The binder covers a patch of two helical stretches and their neighboring loops on an archaeal DUF1805 domain-containing protein, a surface that mixes charged, aromatic and aliphatic side chains. The binder itself is a helical minibinder of 70 residues. Nothing here has been made or measured; all structures and outcomes are computed.

Target sequence: MRKRKSRPKGEGRGEKGGSETVEPVEFDGKTYNGIRQQIGNLTLIVVRAKRGYIACSYVSKDTAEKVGDVAGFVSGVKNYSDFFNAKIKNTTTWADDMGIREGMSVRKALEIMDSEEEY

Starting binder: NEEEEEEEDMIIAAILLPIIAAIIRLAKRRGASRMTRQLLRQLYRNVRSGDTRVEQAQWQAGRLYRKILQ

Each variant makes one swap in the incumbent, the best binder so far, and is compared with it.

Problem: Binder Q42, in helix 2, hydrogen-bonds to the backbone of target E65. Does predicted binding survive Q42->E intact?

Solution: Yes, it is about the same, and the starting design remains the incumbent. The glutamate gives up that bond and sits near the like charge of target E65. Elsewhere, bonds to the target backbone shift, with binder T52 now reaching target V67, which may offset the cost.

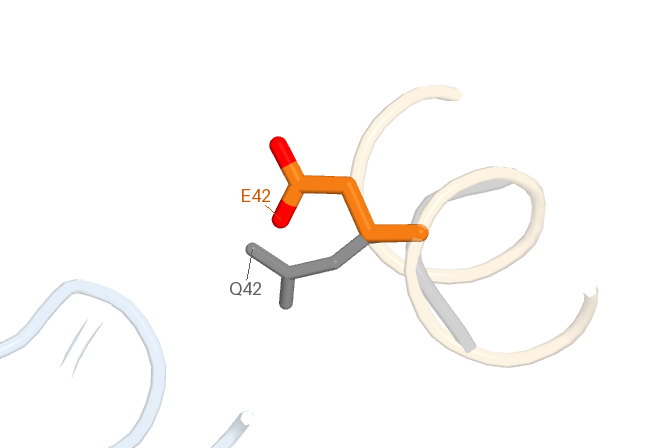
Q42->E, with the old binder laid onto the new pose, the old side chain gray and the new one orange; target residues, blue in close-ups, are too distant to appear. These views use one predicted model apiece and draw its polar contacts as dashes; the discussion ignores those that don't recur across predictions.

Problem: Binder D51, in the loop between helices 2 and 3, only grazes target V67. How does D51->E fare against the incumbent?

Solution: It fares better in the prediction and becomes the incumbent. E51 forms a salt bridge with target K66 and rests against V67, probably helped by its extra methylene. Binder Q42 also gains a hydrogen bond to target W94.

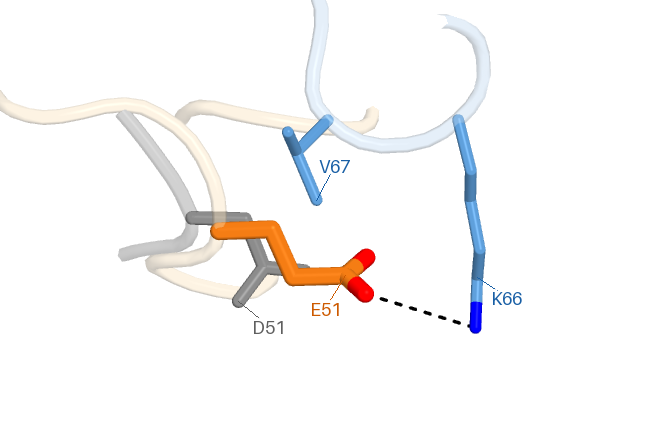
D51->E beside target K66 and V67.

Problem: Binder T52, in the same loop, hydrogen-bonds to the backbone of target V67. What does T52->M do to affinity?

Solution: It raises predicted affinity, and the swap is carried forward. M52 trades the bond for packing against target G68, while binder L43 comes to lie against target W94. Glycine leaves its backbone exposed, and covering it with a flexible nonpolar chain may be worth more than the hydrogen bonds lost here and at binder Q60 and R63.

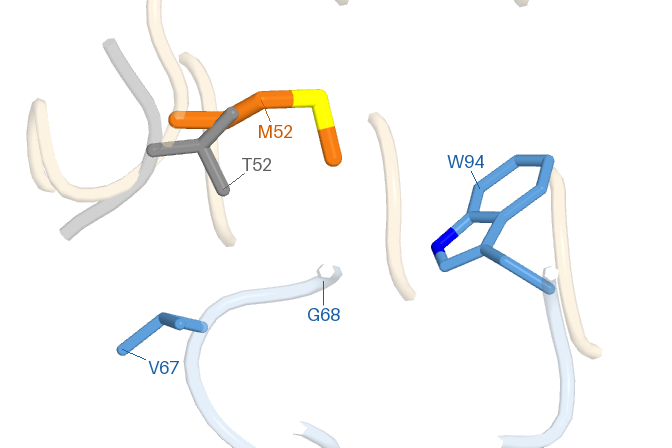
T52->M with target V67, G68 and W94.

Problem: Binder R63, in helix 3, forms a salt bridge with target D97. Does R63->Y weaken or strengthen the association?

Solution: It greatly weakens the modelled association. The tyrosine lies against target W94, M98 and Y119 and hydrogen-bonds to D97, but it has no charge to pair. Binder Q42 and L43 also lose their hold on target W94, so the ring may be accommodated at the expense of other contacts.

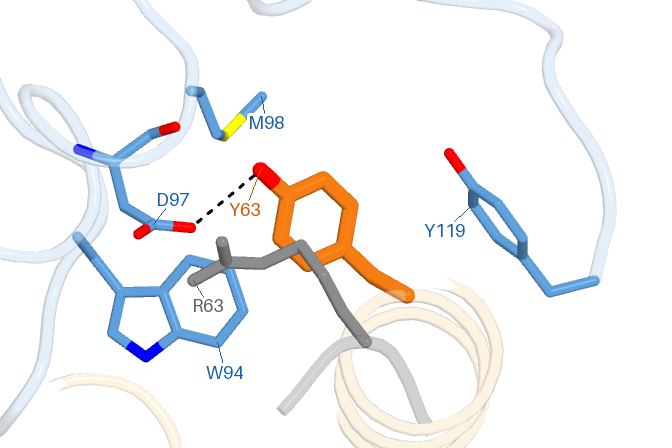
R63->Y among target W94, D97, M98 and Y119.

Problem: Binder I68, in helix 3, has no lasting contact with the target. Is I68->T worth it?

Solution: Probably not; binding is predicted to fall sharply, and the variant cannot be placed reliably on the target. Interface contacts do not explain this. A smaller, polar residue may undermine the binder's own fold.

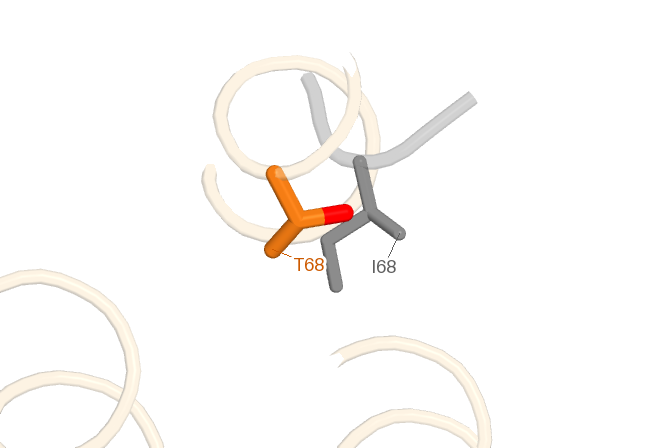
I68->T, with the variant laid onto the earlier design's pose and no target residue near enough to draw.

Problem: Binder R37, in helix 2, does not consistently touch the target. Does binding survive R37->M intact?

Solution: No, predicted binding weakens greatly, and the binder's placement becomes uncertain. Again the contacts offer no explanation. Possibly the arginine supports the fold, or its charge helps at a distance.

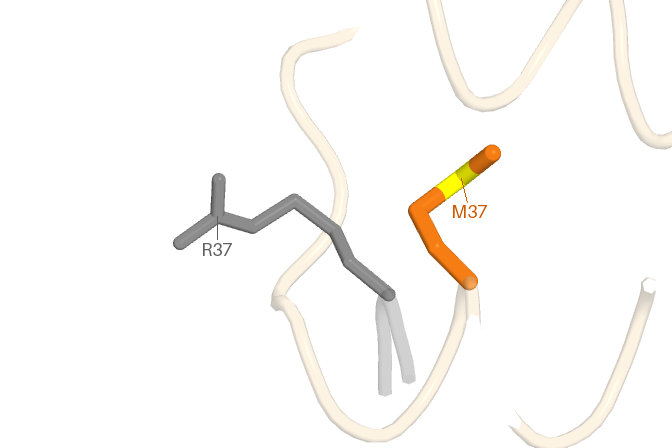
R37->M, with no target residue close enough to show.

Problem: Binder E51 pairs with target K66 and leans on V67. How does E51->D, which restores the original loop residue, compare with the incumbent?

Solution: It is predicted to fare better and becomes the incumbent. D51 keeps the contact with target V67 without the salt bridge, and binder R66 gains a salt bridge with target E117. Glutamate is favored beside binder T52 and aspartate beside M52, which suggests that the preferred length depends on how the neighbor seats the loop.

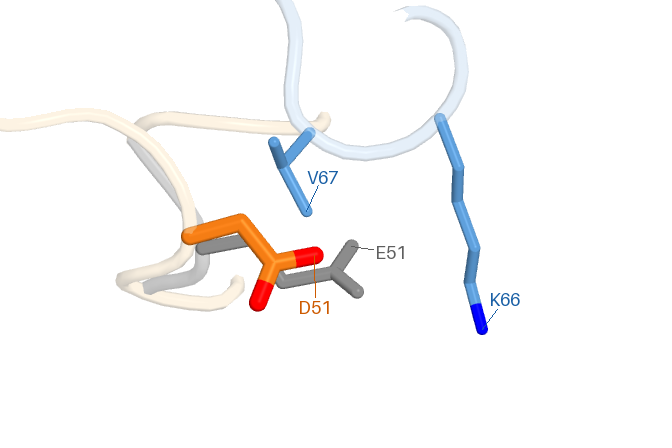
E51->D beside target K66 and V67.

Problem: Binder L43, in helix 2, rests against target W94. What does L43->G do to affinity?

Solution: It reduces computed affinity severely, leaving no trustworthy model of the complex. Glycine offers the tryptophan no side chain and tends to destabilize helices, and either effect could be responsible.

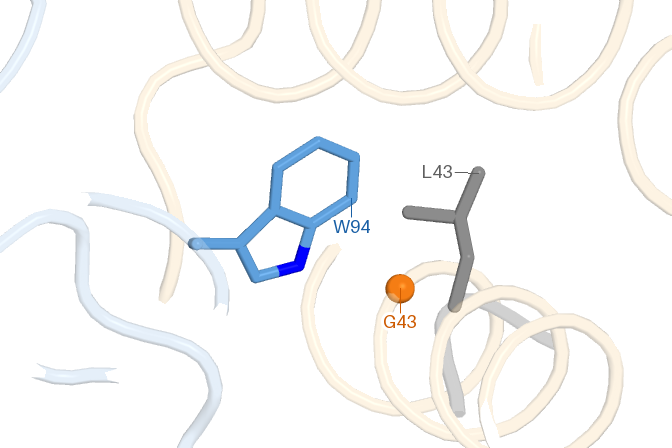
L43->G next to target W94.

Problem: Binder Q60, in helix 3, lies against target W94. Does Q60->L weaken or strengthen the association?

Solution: It is predicted to weaken it greatly. Leucine still touches target W94, but binder Q42 and M52 lose their contacts with that ring, and binder R53 comes near the like charge of target R48. Glutamine's polar tip may better suit a spot close to exposed target backbone.

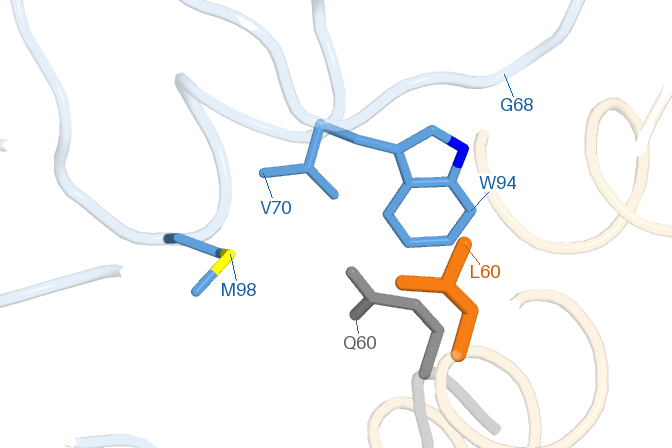
Q60->L with target G68, V70, W94 and M98.

Problem: Binder D51 sits against target V67. Is D51->R worth making in the loop?

Solution: Probably not; a large loss of binding is expected. The arginine only brushes target K66 and V67, and binder M52 leaves target W94. A long positive side chain near that lysine plausibly fits less well than either acidic residue.

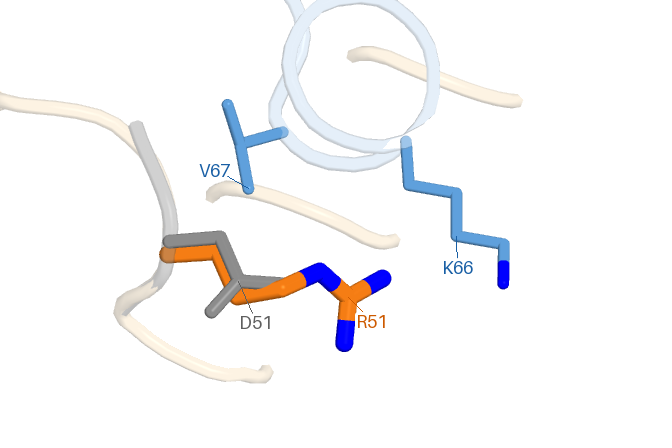
D51->R near target K66 and V67.

Problem: Binder R63 now lies against target M98 and Y119 while pairing with D97. Does binding survive R63->K intact?

Solution: No, predicted binding drops steeply, and no dependable arrangement of the complex emerges. Lysine keeps the charge, whereas the earlier tyrosine offers a flat surface. Both fare badly, so the site may need arginine's combination of charge, reach and a planar end group.

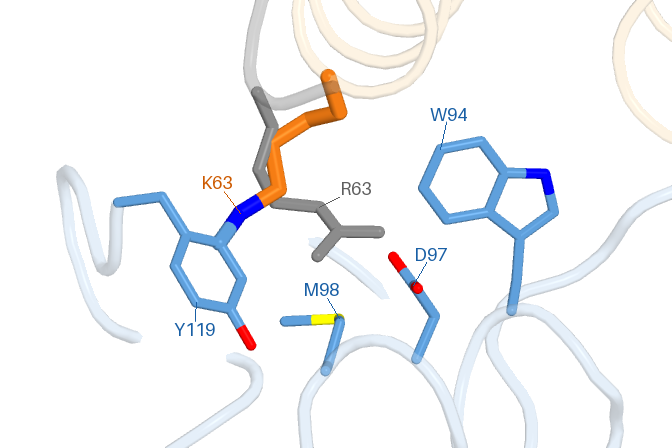
R63->K among target W94, D97, M98 and Y119.

Problem: Binder L64, in helix 3, presses against target W94. How does L64->V fare against the incumbent?

Solution: It fares far worse in the computation. Valine still touches target W94, while the salt bridge from binder R66 to target E117 disappears. That hardly explains so large a drop; valine's shorter reach and poorer fit in helices may contribute.

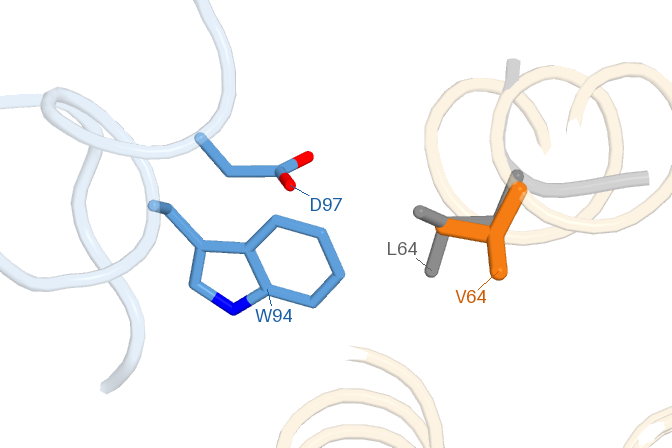
L64->V beside target W94 and D97.

Problem: Binder Q42 now hydrogen-bonds to target W94 as well as the E65 backbone. What does Q42->Y do to affinity?

Solution: It reduces predicted affinity by a wide margin. Tyrosine keeps the backbone bond but packs against target W94 instead of bonding to it. Binder N46 loses its bond to target V67, and binder W59 loses target E117 and Y119. Since the similarly sized glutamate is tolerated in the starting design, bulk that shifts the binder is a likely cause.

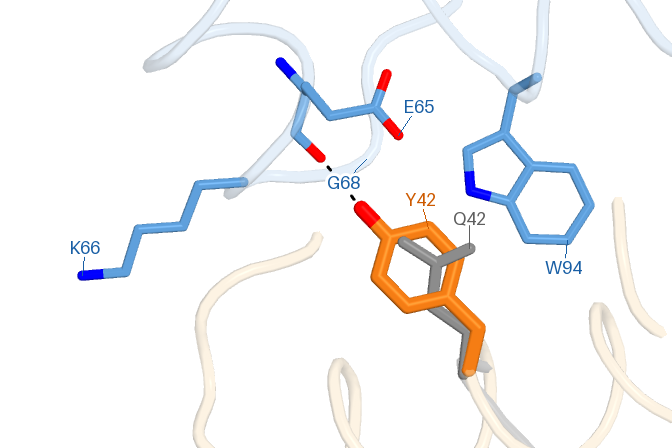
Q42->Y with target E65, K66, G68 and W94, the old binder laid onto the new pose.

Problem: Binder L64 meets target W94 with an aliphatic side chain. Does the aromatic swap L64->Y weaken or strengthen the association?

Solution: It strongly weakens the modelled association, and where the binder sits becomes unclear. Tyrosine may be too large or too polar here. Together with the valine result, this suggests a space closely matched to leucine.

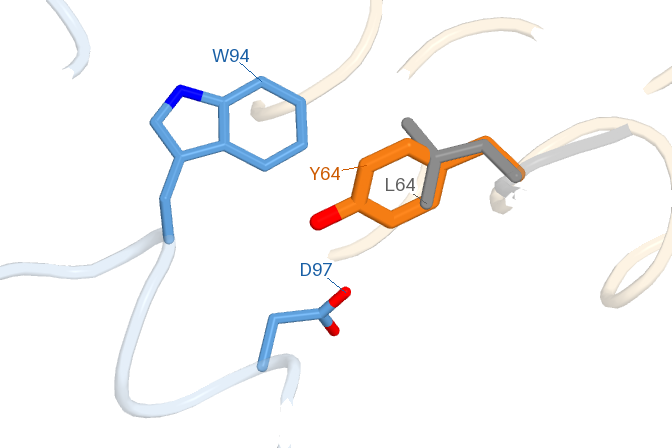
L64->Y with target W94 and D97, the variant laid onto the earlier design's pose.

Problem: Binder Q56, in helix 3, hydrogen-bonds to the backbone of target G68. Is Q56->F worth it?

Solution: Probably not; binding is predicted to fall a long way. Phenylalanine cannot make that bond and finds no stable contact in its place, while binder M52, W59 and R63 also lose contacts. The glutamine may help hold this part of the binder in position.

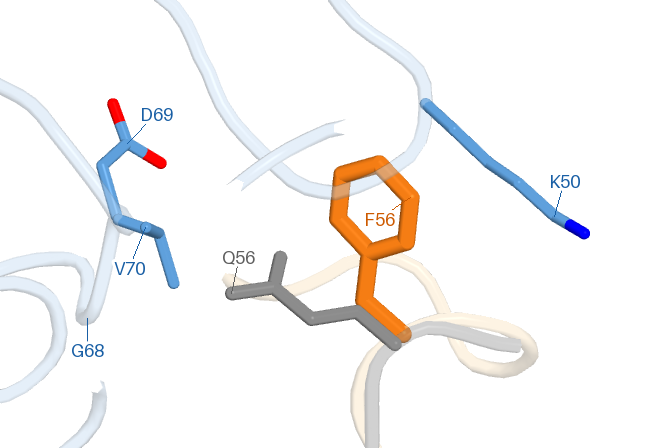
Q56->F with target K50, G68, D69 and V70.

Problem: Binder M52, in the loop, covers target G68 and W94. Does binding survive M52->Q intact?

Solution: No, computed binding is much weaker. Glutamine merely skims target V67 and G68, and binder L43 and D51 lose their packing against the target. Its length resembles methionine's, so nonpolar character seems to matter, consistent with methionine also outdoing threonine.

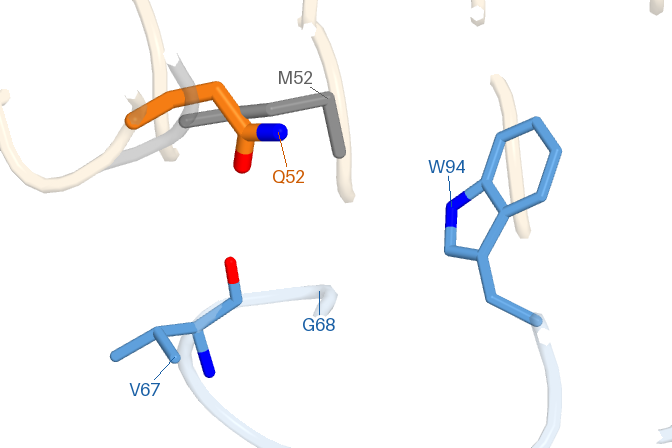
M52->Q with target V67, G68 and W94.

The best design overall is the incumbent produced by E51->D. Because the swaps carried forward at binder position 51 cancel, it differs from the start only by T52->M. It is predicted to bind far better than the start, with a confidently modelled interface.

Final binder: NEEEEEEEDMIIAAILLPIIAAIIRLAKRRGASRMTRQLLRQLYRNVRSGDMRVEQAQWQAGRLYRKILQ

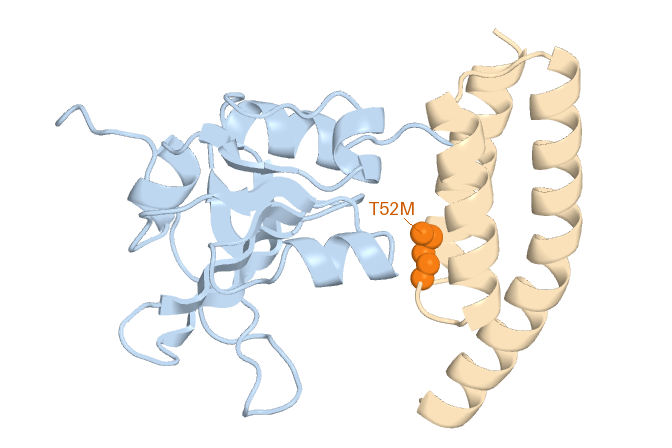
The whole final complex, with the target pale blue, the binder pale orange and the side chain changed by T52->M as orange spheres.

The predictions favor a binder that surrounds target W94 with well-fitted side chains: nonpolar L39, L43, M52 and L64, together with polar Q42 and Q60. Along target E65 to G68, they favor the amides of binder Q42, N46 and Q56, which bond to the backbone, though glutamate is tolerated at 42 in the starting design. Binder position 51 does better with an acidic residue, preferably aspartate when methionine follows it.

The target's acidic residues are met by positive ones, with binder R63 and K67 pairing with target D97, and binder R66 with target E117. Arginine in particular is favored at binder position 63, where it joins binder W59 against target M98 and Y119.

The predictions disfavor aromatic replacements at binder positions 42, 56, 63 and 64, smaller residues at 43 and 64, leucine at 60, arginine at 51 and a polar side chain at 52. They also favor keeping binder R37 and I68, even though neither makes a lasting contact with the target.